Researcher: The binder covers a largely nonpolar patch of helices and neighbouring loops, edged with acidic side chains, on an AhpD family alkylhydroperoxidase from Actinomycetes.

The target sequence is: MATDHAHAGFDVPAGSDPLGRPVDGSLLGKFIGAAFDGCTSCQDAHLTILVQDAPTTARLVELACVGVQQAMGGLPANLTDLASSDPSSREFRLLVAAGLHEGNDVMWARCAEMAPVERRAAANTAADLLVGLMS

The starting minibinder, of 68 residues, is: PFELKKRMLRRAVKQYKREGDAEYAILSVEFLTLLIKYMYRNGELSEEEAEELLDMAERIMEDVRRAN

Predicted complex (target, then binder):
């Protein structure tokens, strides 16, 4: 079936945290693809579903950190500083700080404790960073 | 953009050799592979540039999988 909003999707590996919580790699790939194409309507549609799935949201944050770390040779301090006035969401910084200082399991657990609106804020920051990696 | 992506691939290899985390390395290289394909589609990389980066990514992936 043909679509007018065909975006290149990522086949993100269906990894899981150490507790075996599944990640929806197809949904994550569709969201990232829409973000790269700048299609806000597709982004919003996928994001509304994605934020209900804490493991998938955590993986998105992890991907953004991986990309930034590889691009810059490390994570800039403003992405982990909870007191920062940086434009990145506080929710994103909370998750990244947890992962960096307490471990990936803690980051995933904190993401699961967040409300969908909080995960949305973190996911939006992650998407902005990933789009920035294209330039 | 070509030189930055090449540097990112090299960092992924260095981090793998330092830490030995094959799963993280595979994720990093697969993500970079898709990013490179996307940049080629958008005209930000030439065909030759994209081919060079994708060859690098494939070699890294083969090395990681062979060791694990």

How do they fit together?

Modeller: The binder's first helix lies against target Gln70 and Ala71. Its second runs from target Val66 and Leu63 past Phe10 to Phe36, Asp37 and Met134. All structures here are computed, and every effect on binding is a prediction, not a measurement.

Researcher: Each round edits the template, the best design so far. The first combines p.Arg11Asn + p.Gln15Thr + p.Tyr38Ala + p.Asn42Arg. Binder Arg11 and Gln15 hydrogen-bond to target Gln70, Tyr38 to target Asp37, and Asn42 has no lasting contact. What happens?

Modeller: The rank is about unchanged. Binder Asn11 keeps a bond to the target's Gln70 backbone, Thr15 loses contact, and Arg42 forms a salt bridge with target Asp37, which Ala38 no longer reaches. Gains and losses may cancel.

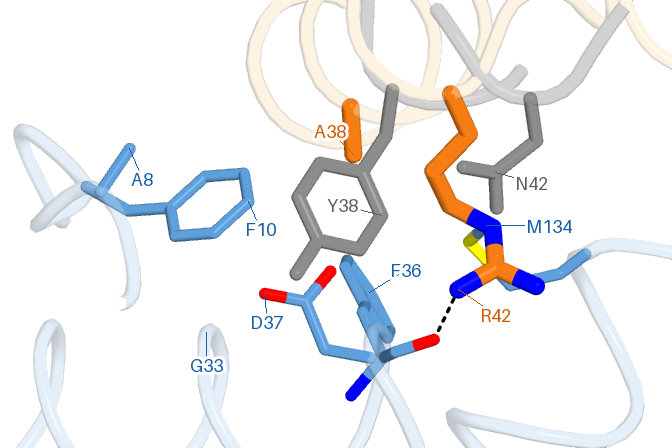
The edits p.Tyr38Ala + p.Asn42Arg near target Phe36, Asp37 and Met134, with old side chains gray, new ones orange and target residues blue. These views use one predicted model apiece and draw its polar contacts as dashes; some don't hold up in repeat predictions, and the text doesn't count them.

Researcher: What about p.Pro1Gly? This terminal proline only grazes target Ser135.

Modeller: It ranks level with the template. Gly1 makes a backbone hydrogen bond to target Ser135, probably worth little at a mobile chain end.

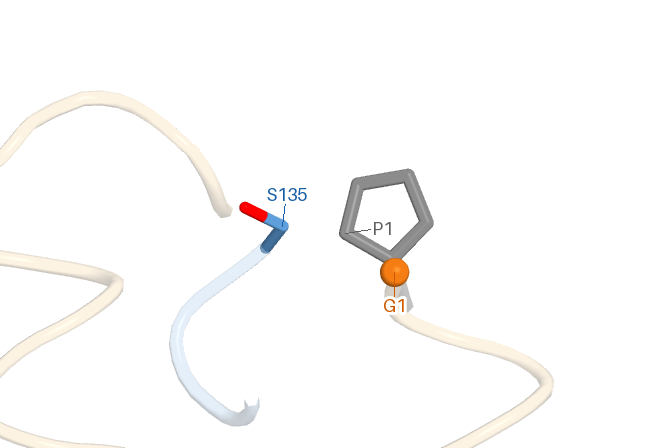
The edit p.Pro1Gly beside target Ser135.

Researcher: And p.Leu34Gly, in the second helix, where leucine rests on target Phe10?

Modeller: It ranks far higher and becomes the template. Gly34 hardly meets the target, but binder Leu35 now reaches target Phe10, Leu27 target Val66, and Met8 target Gly67. Binder Arg41 loses its salt bridge with target Asp37. Glycine usually destabilizes a helix, so I infer that removing bulk lets the neighbours settle well enough to outweigh that cost.

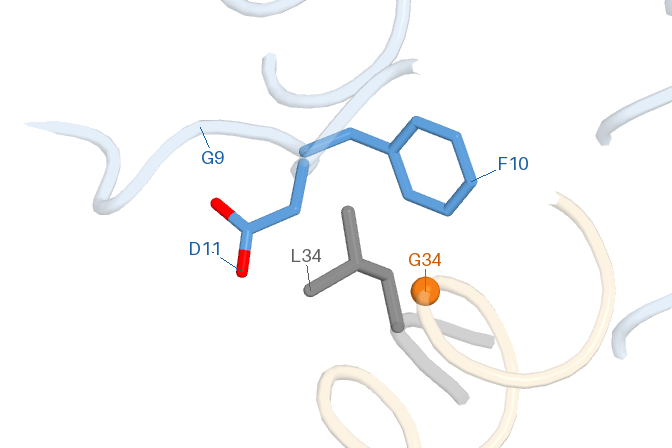
The edit p.Leu34Gly with target Gly9, Phe10 and Asp11.

Researcher: In the first helix, binder Ala12 hydrogen-bonds through its backbone to target Gln70. How does p.Ala12Asn fare?

Modeller: That variant ranks far lower. The backbone bond survives, and binder Tyr24 even adds one to target Gln70, so the contacts don't explain the drop. Asparagine may be too large here, or less suited to the helix.

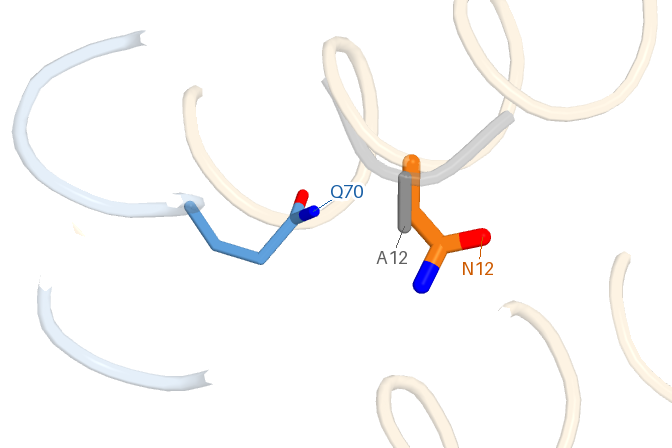
The edit p.Ala12Asn next to target Gln70.

Researcher: Next comes p.Arg11Asn + p.Gln15Glu + p.Tyr38Ala + p.Glu44Lys. Binder Arg11 and Gln15 bond to target Gln70, Tyr38 to target Phe36 and Asp37, and loop residue Glu44 has no stable partner.

Modeller: Together they rank lower. Binder Asn11 still holds target Gln70, but Glu15 lets go of it. Ala38 keeps nonpolar contacts without tyrosine's hydrogen bonds, and Lys44 just brushes target Met134. Lost polar contacts may contribute, though no edit is isolated.

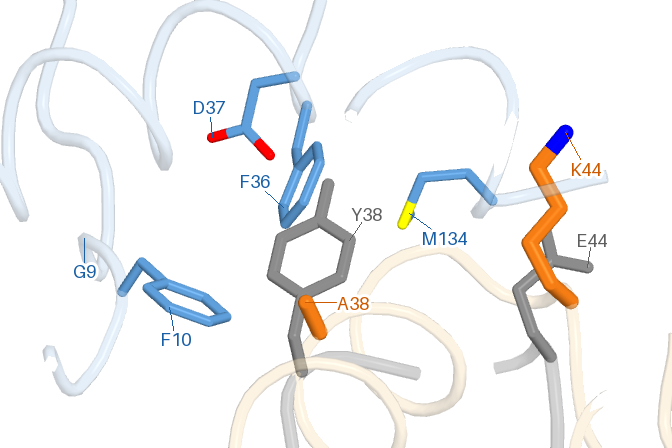
The edits p.Tyr38Ala + p.Glu44Lys near target Phe36, Asp37 and Met134.

Researcher: What does p.Tyr38Asp do alone? The tyrosine lies on target Phe36 and Met134 and bonds to Asp37.

Modeller: It ranks far lower. Binder Asp38 retains only target Met134. A likely cause is placing a negative charge against nonpolar side chains and near the target's own Asp37.

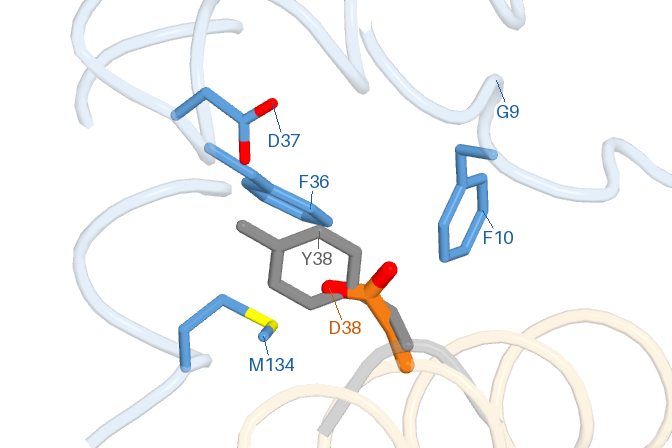
The edit p.Tyr38Asp among target Phe36, Asp37 and Met134.

Researcher: Binder Lys5 donates a hydrogen bond to the backbone of target Leu133. What follows from p.Lys5His?

Modeller: The ranking hardly moves. His5 only skims target Leu133, suggesting that the lysine's bond is dispensable.

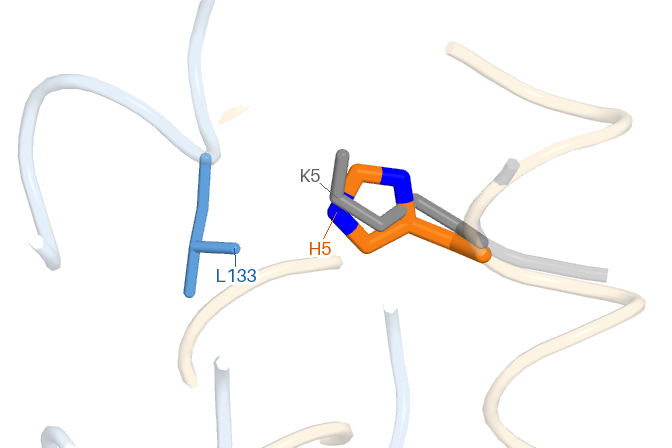
The edit p.Lys5His beside target Leu133.

Researcher: Then p.Arg11Asn + p.Leu32Ile + p.Asn42Arg? Binder Arg11 bonds to the backbone of target Gln70 and Ala71, while Leu32 and Asn42 make no lasting contact.

Modeller: This ranks higher, and all three edits enter the template. Binder Asn11 keeps the bond to target Gln70, and Ile32 packs against that same residue. Arg42 makes only glancing contacts. Binder Arg7 takes over the bond to target Ala71, while Leu4 and Met8 reach target Leu133. Closer packing may explain the gain, but the credit belongs to the set.

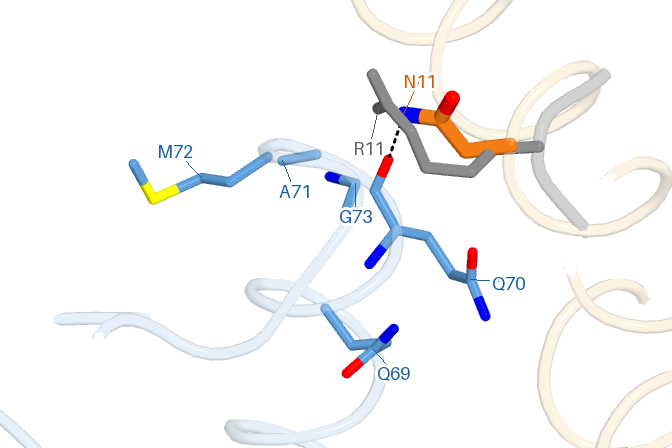
The edit p.Arg11Asn with target Gln70, Ala71 and Gly73.

Researcher: Consider p.Met8Ser + p.Ser28Thr + p.Phe31Met. Binder Met8 spans target Gly67, Gln70, Ala71 and Leu133. Binder Ser28 bonds to target Gln70, and Phe31 fills a patch including target Leu63, Val66, Leu130 and Leu133.

Modeller: The combination ranks far lower. Ser8 touches only target Gln70, Thr28 packs there without the hydrogen bond, and Met31 lies on target Phe10, Pro13 and Leu63. Thinner packing from both helices is a plausible cause.

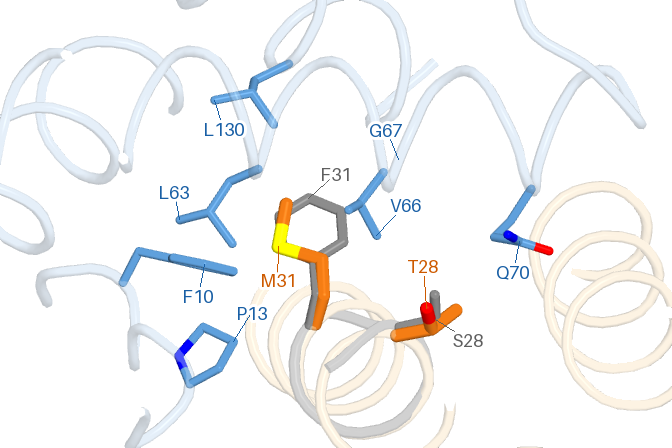
The edits p.Phe31Met + p.Ser28Thr near target Phe10, Leu63, Val66 and Gln70.

Researcher: How about p.Tyr38Ala by itself? The tyrosine now bonds to target Ala8, Gly33 and Asp37, and leans on Phe10, Phe36 and Met134 of the target.

Modeller: It ranks about the same, so the template stays. Ala38 still meets target Phe36 and Met134, while binder Arg42 picks up target Gly33 and Phe36, perhaps compensating for the missing ring.

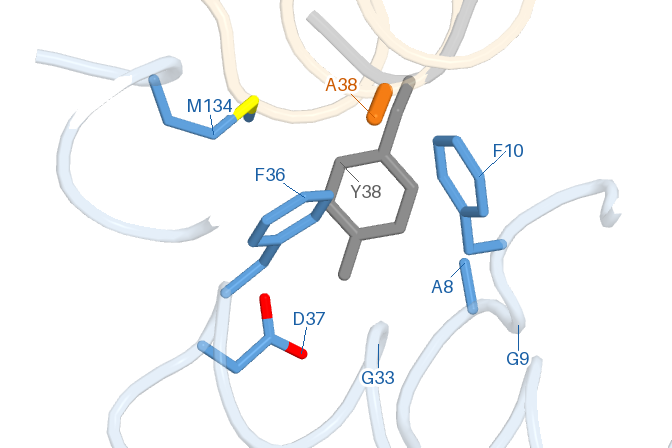
The edit p.Tyr38Ala with target Gly33, Phe36, Asp37 and Met134.

Researcher: In the first helix, take p.Lys5Met + p.Met8Leu + p.Asn11Ala + p.Gln15His. Binder Lys5 bonds to target Leu133 and Ser135, Met8 packs from target Gly67 across to Leu133, and Asn11 and Gln15 bond to target Gln70.

Modeller: The result ranks lower. Met5 loses contact, Leu8 covers only target Gln70 and Ala71, and neither Ala11 nor His15 hydrogen-bonds to target Gln70. Reduced packing, lost bonds or both could be responsible.

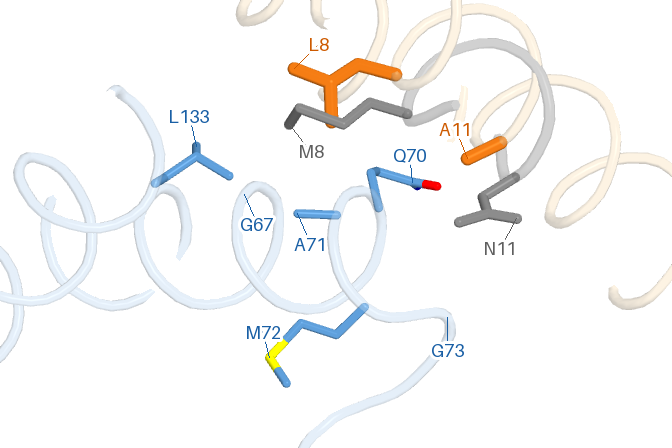
The edits p.Met8Leu + p.Asn11Ala near target Gly67, Gln70, Ala71 and Leu133.

Researcher: And p.Glu44Lys alone, where the binder's loop brushes target Met134?

Modeller: Its rank is essentially the template's. Lys44 is just as peripheral, which probably explains why reversing the charge matters so little.

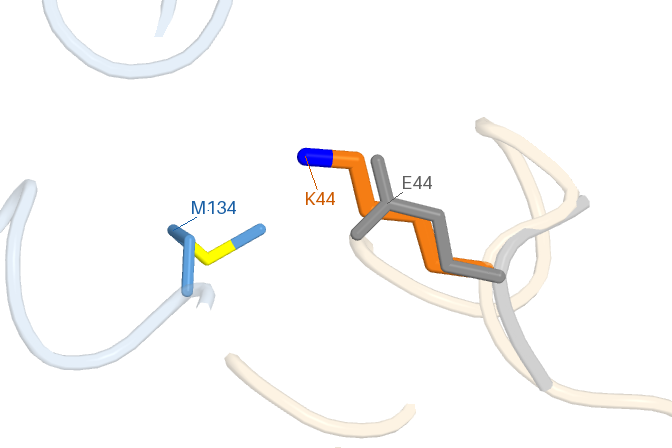
The edit p.Glu44Lys beside target Met134.

Researcher: What of p.Pro1Asn + p.Leu35Glu + p.Tyr38Arg? Binder Pro1 grazes target Ser135, while Leu35 and Tyr38 both sit against target Phe10 and Phe36.

Modeller: That design ranks far lower. Asn1 has no stable contact, Arg38 forms a salt bridge with target Asp37, and Glu35 lies against target Phe10 and Met134. I suspect the cost of taking a carboxylate out of water onto that nonpolar surface, though these edits aren't separated.

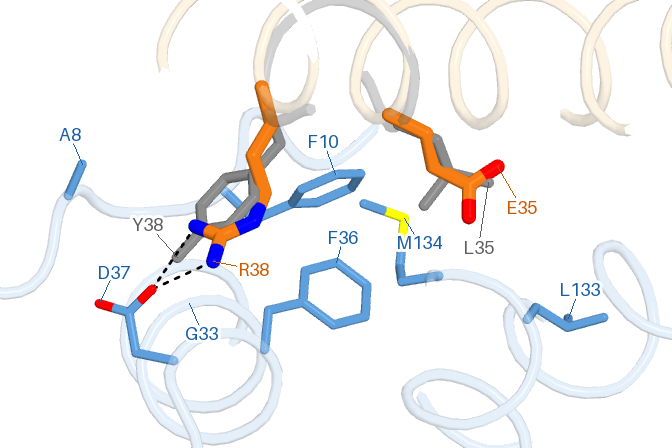
The edits p.Tyr38Arg + p.Leu35Glu among target Phe10, Phe36, Asp37 and Met134.

Researcher: Binder Glu30 rests on target Pro13. Where does p.Glu30Gly land?

Modeller: Lower than the template. Gly30 scarcely reaches target Pro13, and no new contacts appear elsewhere. Unlike at binder position 34, glycine seems to cost packing and helix stability with nothing in return.

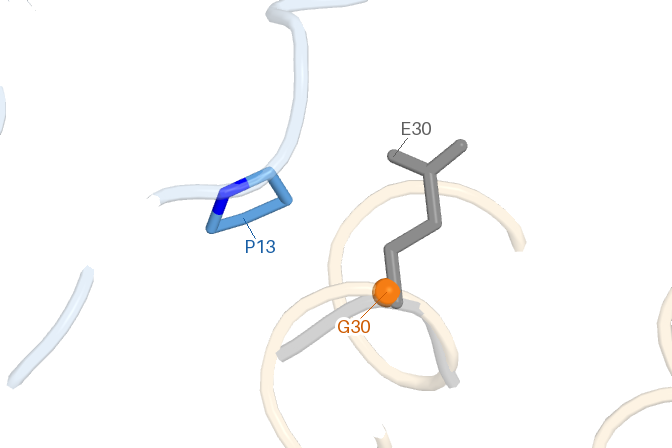
The edit p.Glu30Gly next to target Pro13.

Researcher: Now p.Lys5Met + p.Phe31Leu + p.Met39Ala. Binder Lys5 bonds to target Leu133 and Ser135, Phe31 covers the patch around target Leu63, and Met39 touches target Met134.

Modeller: There is little change in rank. Leu31 retains target Phe10, Leu63 and Val66. Ala39 largely leaves target Met134, but binder Met5 and Leu35 now contact it, possibly making up the difference.

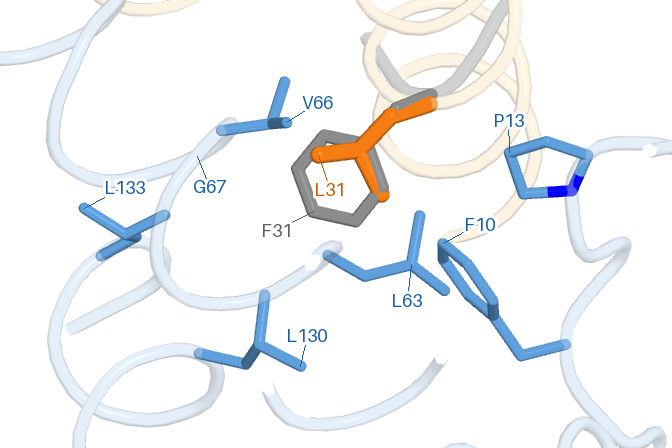
The edit p.Phe31Leu with target Phe10, Leu63, Val66 and Leu133.

Researcher: How does p.Glu30Leu + p.Phe31Ile + p.Glu44Trp compare? Binder Glu30 meets target Pro13, Phe31 covers that same nonpolar patch, and Glu44 skims target Met134.

Modeller: It ranks lower. Leu30 keeps target Pro13, Ile31 holds only target Leu63 and Val66, and Trp44 lies on target Met134. Binder Leu27 and Ile32 lose target Val66 and Gln70, respectively. The helix may sit less well, but the contacts single out no edit.

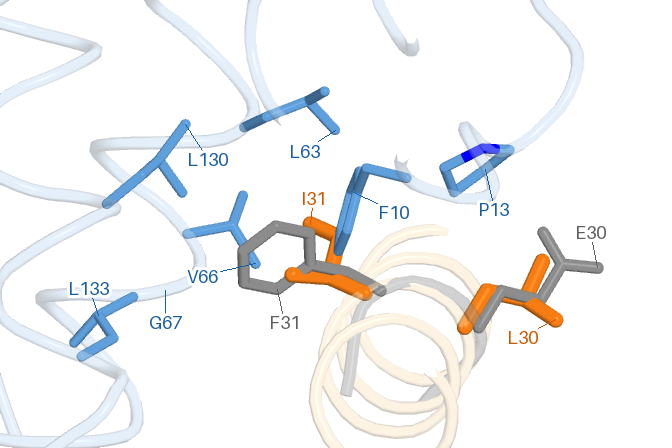
The edits p.Phe31Ile + p.Glu30Leu near target Pro13, Leu63 and Val66.

Researcher: Take p.Phe31Val + p.Tyr38Ala + p.Arg41His + p.Glu44Lys. Binder Phe31 and Tyr38 pack broadly around target Leu63 and Phe36, respectively. Binder Arg41 bonds to the backbone of target Gly9, and Glu44 grazes target Met134.

Modeller: This set ranks higher and becomes the template. Val31 touches only target Val66, Ala38 keeps target Phe36 and Met134, and His41 and Lys44 hardly make contact. Elsewhere, binder Lys37 gains a salt bridge with target Asp11, Arg42 bonds to the backbone of target Ala8, and Leu35 reaches target Leu133. Smaller side chains may let the helix engage the target's loop differently. Since p.Tyr38Ala and p.Glu44Lys are each neutral alone, the gain presumably needs the other edits or the combination.

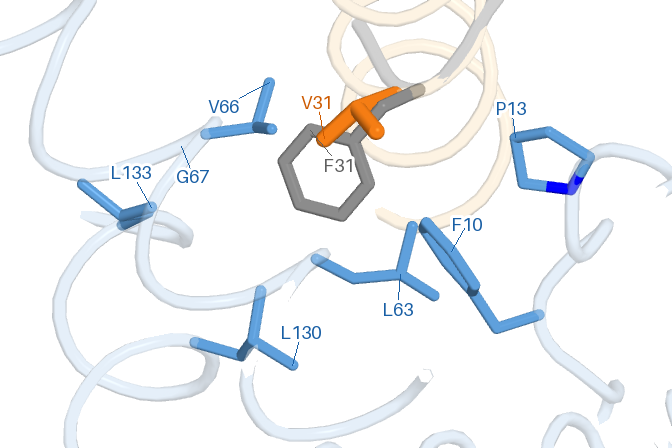
The edit p.Phe31Val with target Phe10, Leu63, Val66 and Leu133.

Researcher: And p.Lys14Arg + p.Val31Phe + p.His41Arg? Binder Lys14 has no lasting contact, Val31 touches target Val66, and His41 brushes target Ala8.

Modeller: It ranks about equal, leaving the template in place. Arg14 stays off the target, Phe31 regains its broad packing, and Arg41 pairs with target Asp11 as binder Lys37 loses that bridge. This looks like an even trade, and a wider contact surface need not improve predicted binding.

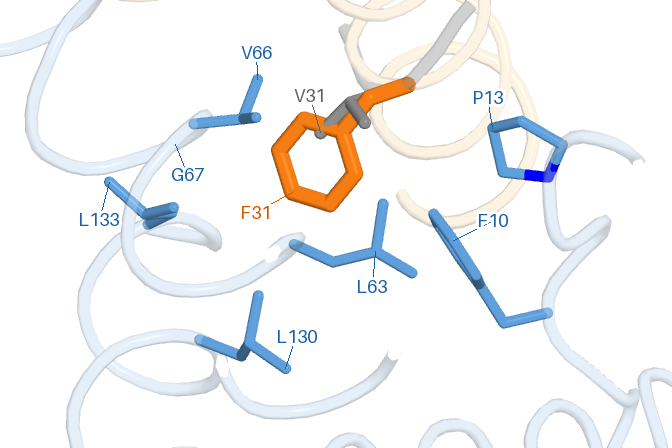
The edit p.Val31Phe among target Phe10, Leu63, Val66 and Leu130.

Researcher: Which design comes out best overall?

Modeller: The one carrying p.Arg11Asn + p.Phe31Val + p.Leu32Ile + p.Leu34Gly + p.Tyr38Ala + p.Arg41His + p.Asn42Arg + p.Glu44Lys. It ranks far higher than the start, and its interface is predicted with confidence.

Its sequence is: PFELKKRMLRNAVKQYKREGDAEYAILSVEVITGLIKAMYHRGKLSEEEAEELLDMAERIMEDVRRAN

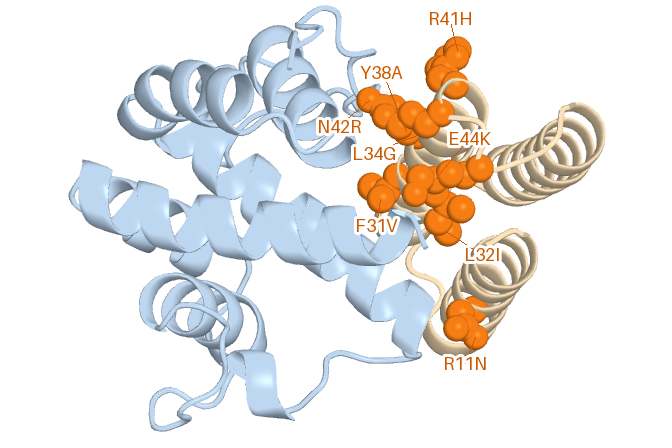
The whole final complex, with the target pale blue, the binder pale orange and side chains that differ from the start as orange spheres.

Researcher: What does this target want from a binder?

Modeller: The predictions favor surrounding target Gln70 with hydrogen bonds from binder Asn11, Gln15, Ser28 and the backbone of a small Ala12, with nonpolar Met8 and Ile32 packed alongside. Along the second helix, they favor nonpolar side chains at binder positions 27, 31 and 35, facing target Val66, Phe10 and Phe36. Nearby, binder Lys37 and Arg42 supply positive charges for target Asp11 and Asp37. Much of this rests on modelled contacts and combined edits. The clearest single preference is for glycine over leucine at binder position 34.

Binder positions 31 and 38 need not be aromatic, and positions 1, 5 and 44 tolerate some change. The predictions argue against asparagine at 12, glycine at 30 and aspartate at 38. Less certainly, because other edits accompany them, they also disfavor shortening binder Met8, stripping the hydrogen bonds to target Gln70, or putting an acid in place of binder Leu35.